# Substitutions in a minibinder against a Hyphomicrobiales helix-turn-helix protein

A phenylalanine on the target's first helix lay at the heart of the binding site, its ring surrounded by side chains from several binder helices. The target was a helix-turn-helix domain-containing protein from Hyphomicrobiales, and the design was a 91-residue minibinder. All structures and outcomes were computed rather than measured, and real binding may differ.

Target sequence: MSRQKLFNIFSIKFNHTYHLGVWVNLTSEHLRAARALLRWEQTELANKSGVSKPTVARLEAKPGVISAHGPTIAALRSALEHAGIEFLNDGRPGVRLTPRGEV

Starting binder sequence: SEEEYAKELEKALKEGKEEEALRYLGIAVQGFLSAIMTAPDKDFEELAKKFEKTKDHLEVFELYVEILKREGKSASLYEAAYAFMKRLDAQ

Here is the predicted structure of the unmutated complex.
């Protein structure tokens, strides 16, 4: 069984069983849109997440669901959420910015 | 960190904040799905064989938790997610 086939089976099964929506699948489009809202370069996302800049660049270059280790996805998501990004769930990819860290 | 997300998931469950808990579950599941694409071939083959034998997505998820522990990696988020999914399935 191929990786892509198993990924597709589990993506459908977990999403359907637990009603997870768009939050199951962080995409390159989410990363790029979130950076744009924050006015971050890839270097800033790398610095904030602890993920190497070459890795950030690679993940953003391929359209669709990012192929990364669990810790890498969690680190990217956490850094963006701590900066005020909200990832929207309704079957369409989306991001929203709520400002944080105001002094 | 994965430990911080595990604590937040557990906190949301204790406080009855189901929507928040499902958000953290989604993050854990996304990490697992990405591991299907990115794990070493040895680990992927083990996960794939488990699914072929059991046809049970949760048994495969539990095996991933065990693989992380064997490799000395943080598994706390995935343990918390597994426990939550088991609870949901029991309802």
């Amino acid at each position: 069984m191929s990786r892509q086939k198993l990924f597709n089976i589990f993506s459908i099964k977990f999403n359907h069983t637990y009603h997870l929506g768009v939050w199951v699948n962080l995409t390159s489009e989410h990363l790029r849109a979130a950076r744009a809202l924050l006015r971050w370069e890839q270097t800033e996302l790398a610095n904030k997440s602890g993920v190497s800049k070459p890795t950030v660049a690679r993940l953003e270059a391929k359209p669709g669901v990012i192929s990364a280790h669990g810790p890498t996805i969690a680190a990217l998501r956490s850094a963006l959420e701590h900066a005020g990004i909200e990832f929207l769930n309704d079957g369409r990819p989306g991001v929203r910015l709520t400002p944080r860290g105001e002094v | 960190s994965e430990e911080e997300y595990a604590k937040e998931l557990e906190k949301a469950l204790k406080e009855g904040k189901e929507e928040e808990a499902l958000r953290y579950l989604g993050i854990a599941v996304q990490g697992f799905l990405s591991a299907i694409m990115t794990a070493p071939d040895k680990d992927f083959e083990e996960l794939a064989k488990k699914f072929e034998k059991t046809k049970d997505h949760l048994e495969v998820f539990e095996l991933y938790v065990e693989i992380l522990k064997r490799e000395g990696k943080s598994a706390s988020l995935y343990e918390a997610a597994y426990a939550f999914m088991k609870r949901l399935d029991a309802q």

In the starting model, binder helices 2 to 5 covered a hydrophobic strip formed by target Leu6, Phe7, Phe10, Phe14, Tyr18 and Leu20. Binder Asp41 formed a salt bridge with target Arg3, and binder Glu2 rested against target Pro71. Each candidate was made from the current lead, the best design up to that point, and compared with it.

(1) The E52Q variant showed essentially unchanged predicted binding to the target. Glu52, in binder helix 3, only grazed target Met1, and glutamine did the same. The negative charge therefore appeared to matter little at this edge of the interface. The starting design remained the current lead.

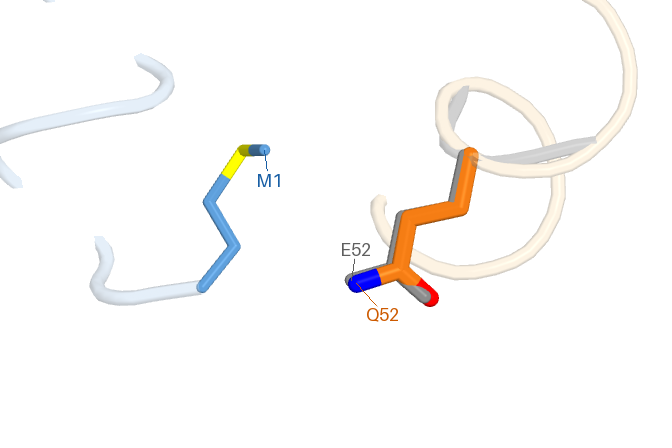
E52Q near target Met1, with the old binder laid onto the new pose, the old side chain in gray, the new one in orange and the target residue in blue. Here and below, any dashes link polar atoms that lie close in one sampled model; the text follows the consensus of the predictions, so the two can differ.

(2) The binder bearing L22P was predicted to engage the target more tightly than the current lead did. Leu22, in helix 2, had brushed target Tyr18 and Leu20, and proline added equally faint contacts with target His19 and Trp23. Elsewhere, binder Thr38 left target Ser67, while binder Glu2 gained a backbone-to-backbone hydrogen bond with target Ser49 and hydrogen bonds to the backbone and side chain of target Thr72. Proline restricts the backbone and may have helped position neighbouring helix 1. L22P was carried forward.

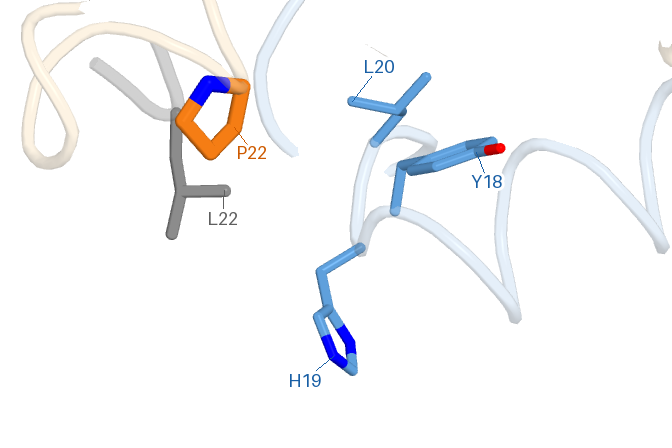
L22P beside target Tyr18, His19 and Leu20.

(3) With R23F, the modelled association with the target seemed to deteriorate sharply. Arg23, in binder helix 2, had lain against target Trp23, whereas phenylalanine met target Ala74 instead. The hydrogen bonds of binder Glu2 were also lost. A rigid, neutral ring was apparently a poor substitute for the long, charged side chain beside the tryptophan, and R23F was discarded.

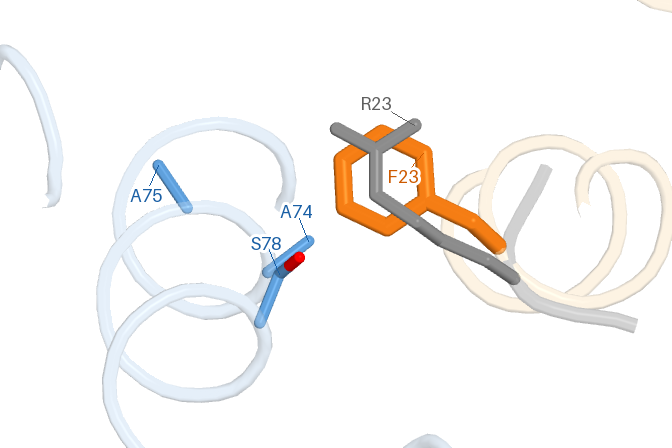
R23F with target Ala74, Ala75 and Ser78, the old binder laid onto the new pose.

(4) Within the binder, the F44E change greatly decreased predicted affinity. Phe44, in helix 3, had covered target Arg3 and Leu6. Glutamate kept only the contact with Arg3, forming no salt bridge despite its opposite charge, and binder Glu2 lost its hydrogen bonds. This end of the strip probably needed hydrophobic cover, so Phe44 was retained.

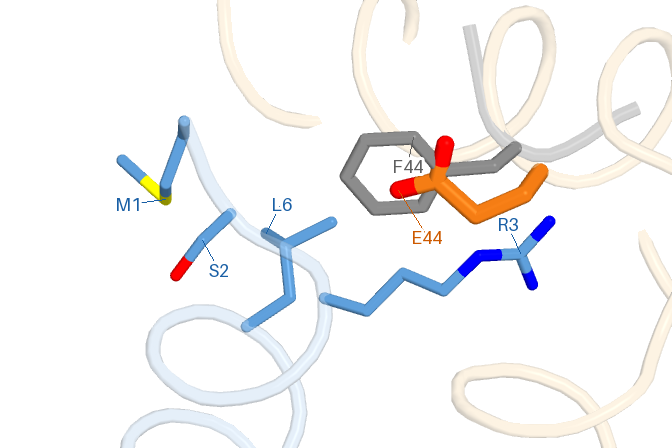
F44E with target Met1, Ser2, Arg3 and Leu6.

(5) The R23E/A39M variant's computed affinity probably sank below that of the current lead. Binder Glu23 gave up the contact with target Trp23, while loop residue 39 kept its backbone hydrogen bond to target Arg3, a bond that requires no particular side chain. Binder Tyr5 and Ile27 reached target Pro71, and binder Ser34 bonded to the backbone of target Ile66, but the Glu2 hydrogen bonds disappeared. Loss of the arginine was a plausible cause, although the pair did not isolate it. Neither substitution was kept.

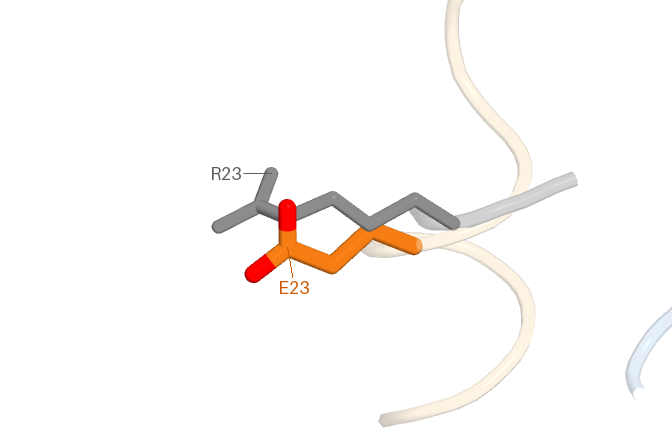
R23E, with the old binder laid onto the new pose and no target residue near enough to draw.

(6) The Y5F/A48E variant showed greatly reduced predicted binding. Tyr5, in binder helix 1, had lain across target Ser49, Ala75, Ser78, Ala79 and His82, whereas phenylalanine sat against target Pro71 and Ala74. In helix 3, Glu48 replaced alanine's faint contact with target Leu6 by packing against target Met1 and hydrogen bonding to its backbone. Binder His57 gained a hydrogen bond to target Tyr18, but those of Glu2 were lost. Helix 1 may have been unseated, though neither substitution could be blamed alone, and both were dropped.

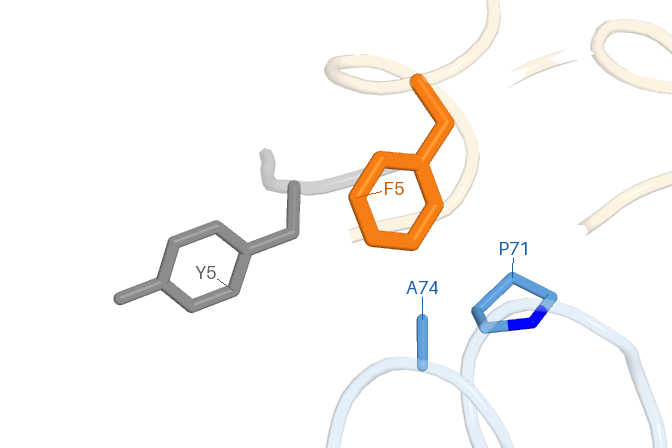
Y5F with target Pro71 and Ala74, the old binder laid onto the new pose.

(7) The binder bearing R23S was expected to engage the target far less tightly than the current lead did. Serine made no lasting contact in place of the packing against target Trp23, and binder Glu2 again lost its hydrogen bonds. Candidates with aromatic, acidic and small polar residues here had all fared worse, suggesting that arginine's reach, its positive charge or both mattered. Arg23 stayed.

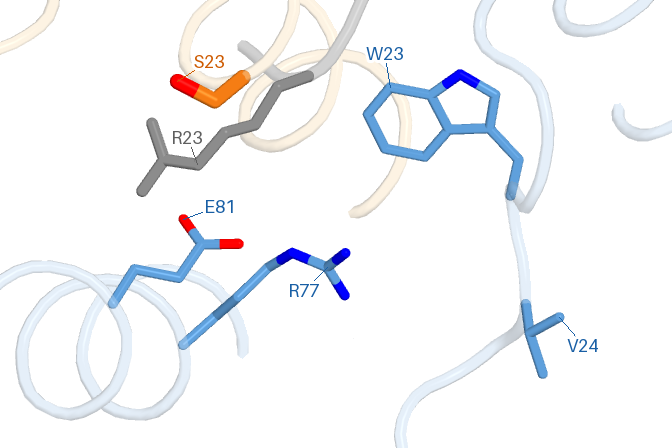
R23S with target Trp23, Val24, Arg77 and Glu81.

(8) With Y78F, the predicted association seemed to weaken markedly. Tyr78, in binder helix 5, had packed against target His69 and Pro71 and hydrogen bonded to His69 and the backbone of Gly70. Without the hydroxyl, the ring held no stable contact, implying that the polar bonds had secured its packing. Binder Tyr5 and Val29 picked up target Ala74 and Val24, respectively, but the Glu2 hydrogen bonds were lost. The substitution was rejected.

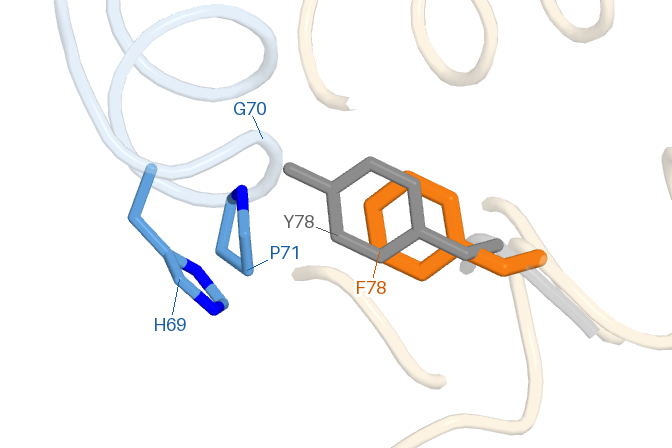
Y78F beside target His69, Gly70 and Pro71.

(9) At the binder's N terminus, the S1N change strongly decreased computed affinity. Ser1 had only skimmed target Ser49 and Gly50, and asparagine found no steady partner. That small difference hardly explained the result, but the adjacent Glu2 also lost its hydrogen bonds, perhaps because the larger neighbour disturbed its placement. Ser1 was retained.

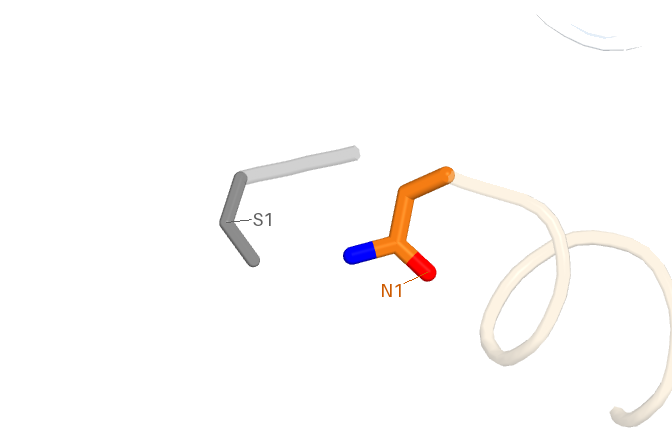
S1N, with the old binder laid onto the new pose and no target residue near enough to draw.

(10) The F51Y/Y64E variant's predicted affinity probably rose above that of the current lead. Tyr51, in binder helix 3, covered target Met1, Leu6, Ile9 and Phe10 just as phenylalanine had, preserving an aromatic ring on this hydrophobic patch. In helix 4, Glu64 gave up tyrosine's marginal contact with target His69, and elsewhere binder Gln30 left target Val65. These contacts did not explain the gain, and neither substitution could be credited alone. Both were carried forward alongside L22P.

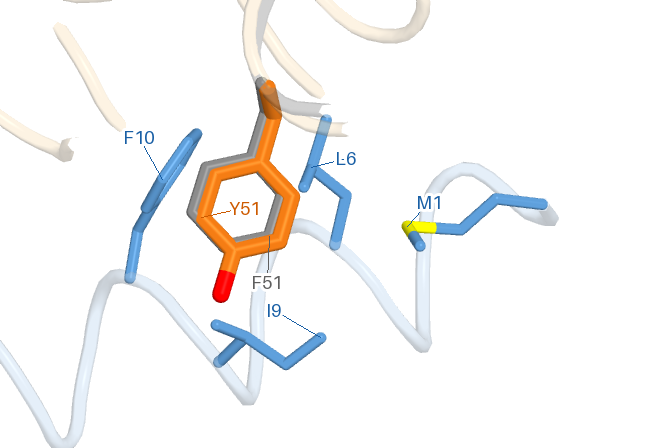
F51Y with target Met1, Leu6, Ile9 and Phe10.

(11) The I36V/L58S variant showed much weaker modelled binding. In binder helix 2, Val36 kept the backbone hydrogen bond to target Arg3 and the contacts with Phe7 and Phe10, but lost isoleucine's packing against Arg3 and Leu6. Ser58, in helix 4, grazed target Phe14 and Tyr18 as leucine had. Binder His57 gained a hydrogen bond to target Thr17, while those of Glu2 vanished. Thinner packing at the interface or within the binder could have been responsible, and the pair was dropped.

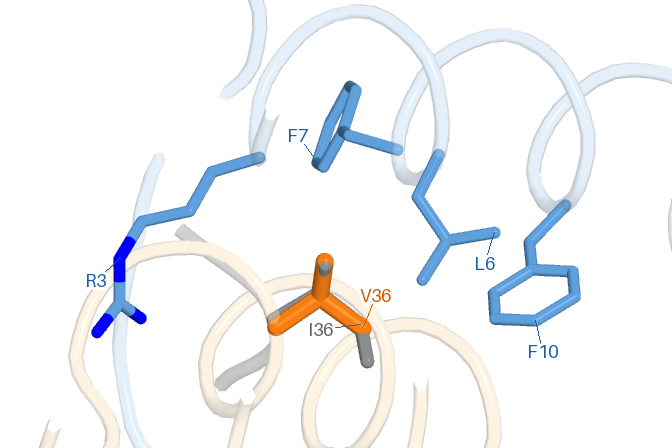
I36V with target Arg3, Leu6, Phe7 and Phe10.

(12) The binder bearing A48L was predicted to engage the target about as tightly as the current lead did. Ala48, in helix 3, had scarcely reached target Leu6, whereas leucine packed against target Met1. The position had room for a larger side chain, but contact with a probably mobile chain end seemed to add little. The current lead was unchanged.

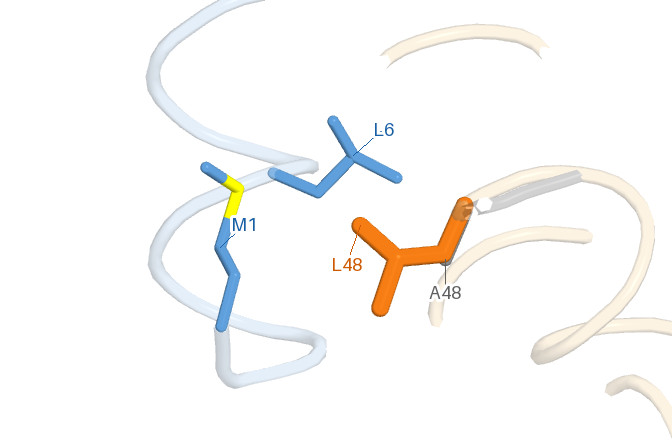
A48L near target Met1 and Leu6.

(13) With P22L and Y51F, the computed association seemed to deteriorate severely. These reversions left Y64E as the only difference from the start. Binder Pro22 had by now settled against target Leu20, whereas leucine only brushed Tyr18 and Leu20; Phe51 kept the same partners as tyrosine. Binder Ile27, Gln30 and Asp89 gained packing against target Gly70, Trp23 and Tyr18, respectively, but the Glu2 hydrogen bonds were lost. This fitted the role inferred for proline in candidate 2 without excluding one for Tyr51. Both reversions were rejected.

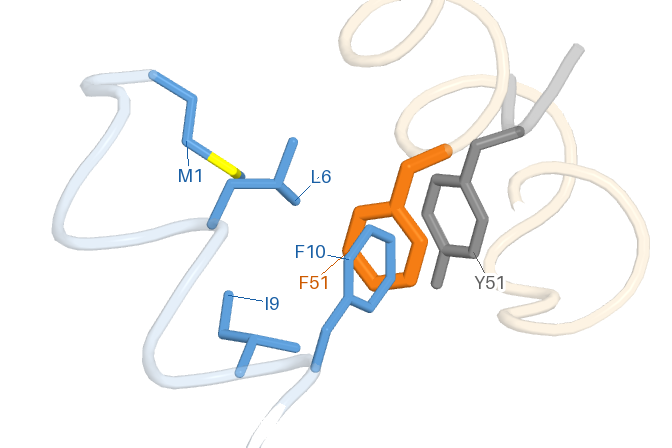
Y51F with target Met1, Leu6, Ile9 and Phe10.

(14) Together, the S1T and L33I changes greatly decreased predicted affinity. Binder Ser1 had lightly touched target Ser49 and Gly50, and Leu33, in helix 2, had nestled against target Phe7, Phe10 and Ser11. The variant could not be placed reliably on the target, so its contacts were unknown. Both new side chains branch next to the backbone, which might have fitted poorly at either site. Neither was kept.

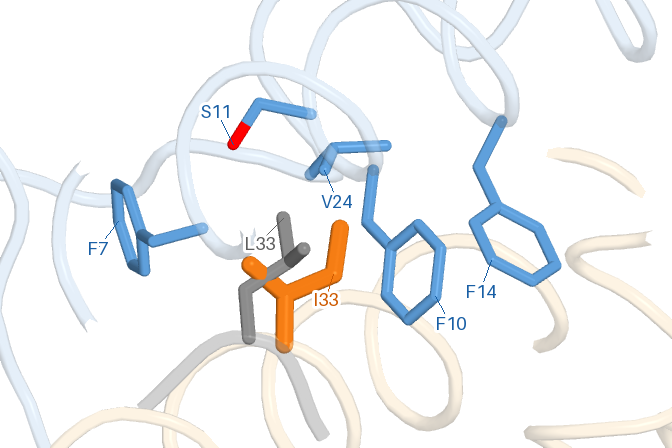
L33I with target Phe7, Phe10, Ser11, Phe14 and Val24.

(15) The I27V/L88M variant's modelled affinity probably sank far below that of the current lead. In binder helix 2, the shorter Val27 retained target Ile73 and Ala74 but no longer reached Arg77. Met88, in helix 5, met target Tyr18 as leucine had. Binder Ser1 and Glu4 formed hydrogen bonds to target Ser78, and Glu4 also to His82, while those of Glu2 were lost. This suggested a less favorable seating of helix 1, attributable to neither substitution alone, and both were discarded.

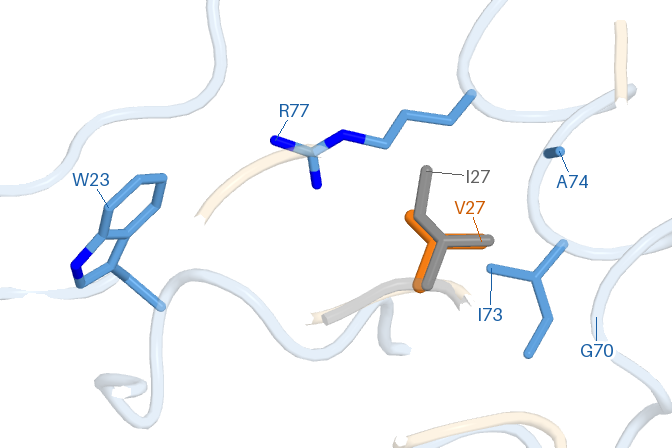
I27V with target Trp23, Gly70, Ile73, Ala74 and Arg77.

(16) The F61V/M85V variant showed sharply reduced predicted binding. Phe61, in binder helix 4, and Met85, in helix 5, had both packed against target Phe14, with Met85 also reaching Tyr18. No dependable arrangement of the new complex emerged. The valines may have been too short to cover these rings or support the binder's core, and the pair was rejected.

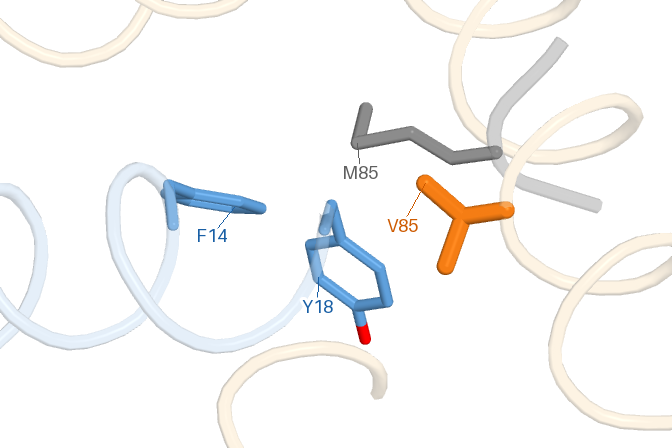
M85V with target Phe14 and Tyr18.

(17) The binder bearing G31K and S76E was expected to engage the target much less tightly than the current lead did. Gly31, in helix 2, had lain just within reach of target Ala68, His69, Gly70 and Ile73. Lysine held no stable contact, nor did position 76 in helix 5 before or after the change. The binder shifted, and its Glu2 lost contact with target Pro71 and hydrogen bonds to the backbones of Ser49 and Thr72. Crowding by lysine was a likely but unisolated cause. Neither substitution was kept.

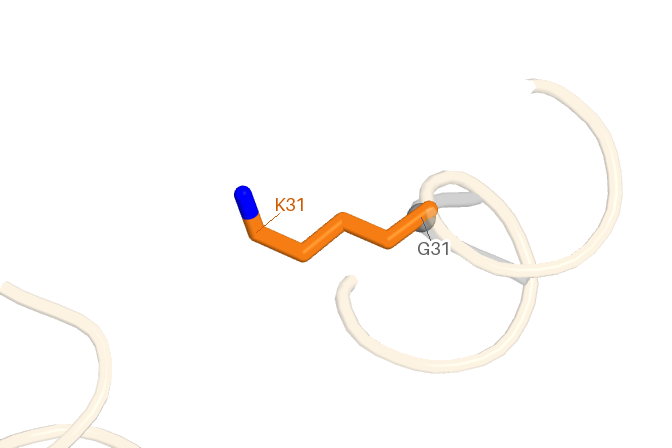
G31K, with the old binder laid onto the new pose and no target residue near enough to draw.

(18) With Q30Y and A48I, the predicted association seemed to worsen greatly. Gln30, in binder helix 2, had packed against target Val24 and Ile73 and hydrogen bonded to the backbones of Leu26 and Ile66. Tyrosine offered only packing against target Trp23 and Val24. Ile48 gained firmer contact with the target than alanine had, at Met1 and Leu6, while binder Glu2 suffered the same losses as in candidate 17. Since leucine had been tolerated at position 48, loss of the bridging amide seemed the likelier cause. Both substitutions were dropped.

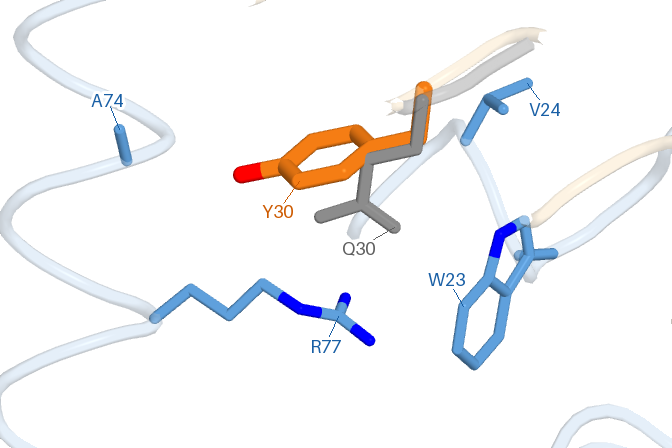
Q30Y with target Trp23, Val24, Ala74 and Arg77, the old binder laid onto the new pose.

(19) Within binder helix 2, the G26W change steeply decreased computed affinity. Glycine had grazed target Leu20, Trp23 and Val24, whereas tryptophan pressed against Leu20, Trp23 and Arg77. Binder Tyr5 and Ile27 gained contacts with target Ala74 and Gly70, respectively, and binder Gln30 bonded to target Asn25, but the Glu2 hydrogen bonds were lost. The bulky ring probably disturbed a close fit, and Gly26 was retained.

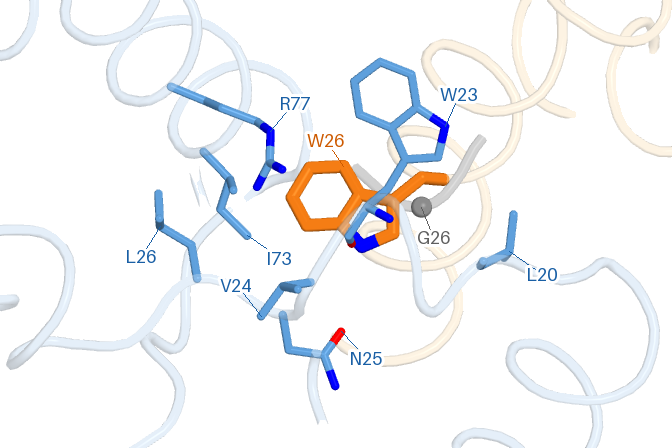
G26W among target residues including Leu20, Trp23, Val24 and Arg77.

The best design overall was candidate 10, which carried L22P, F51Y and Y64E. It was predicted to bind far better than the starting design, and its interface was modelled with confidence.

Final binder sequence: SEEEYAKELEKALKEGKEEEAPRYLGIAVQGFLSAIMTAPDKDFEELAKKYEKTKDHLEVFELEVEILKREGKSASLYEAAYAFMKRLDAQ

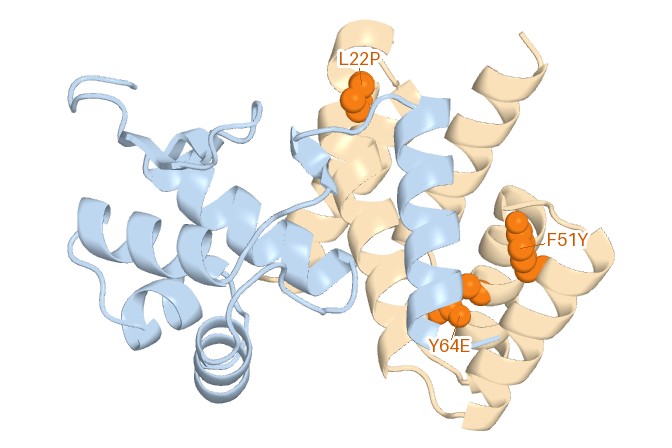
The final complex, with the target in pale blue, the binder in pale orange and the L22P, F51Y and Y64E side chains as orange spheres.

The predictions favored large hydrophobic side chains along the target strip from Leu6 to Tyr18, supplied by binder Phe32, Leu33, Ile36, Phe44, Tyr51, Phe61 and Met85. Candidates that shortened, rebranched or charged residues in this set fared much worse, although only Phe44 was changed alone. Pro22 was favored over leucine, while Tyr51 and Glu64 were supported only as a pair.

Around the strip, the predictions favored precisely placed polar groups. These included the hydroxyl of binder Tyr78 at target His69 and Gly70, and binder Arg23, which lay against target Trp23 and formed a salt bridge with Glu81 in the final model. The amide of binder Gln30 and the tyrosine at position 5 probably also mattered. The hydrogen bonds from binder Glu2 to target Ser49 and Thr72 were partly or wholly lost in every weaker candidate that could be placed reliably, even after distant substitutions. The models thus favored preserving that anchor and avoiding bulk at binder Gly26, and probably Gly31, over simply adding contacts.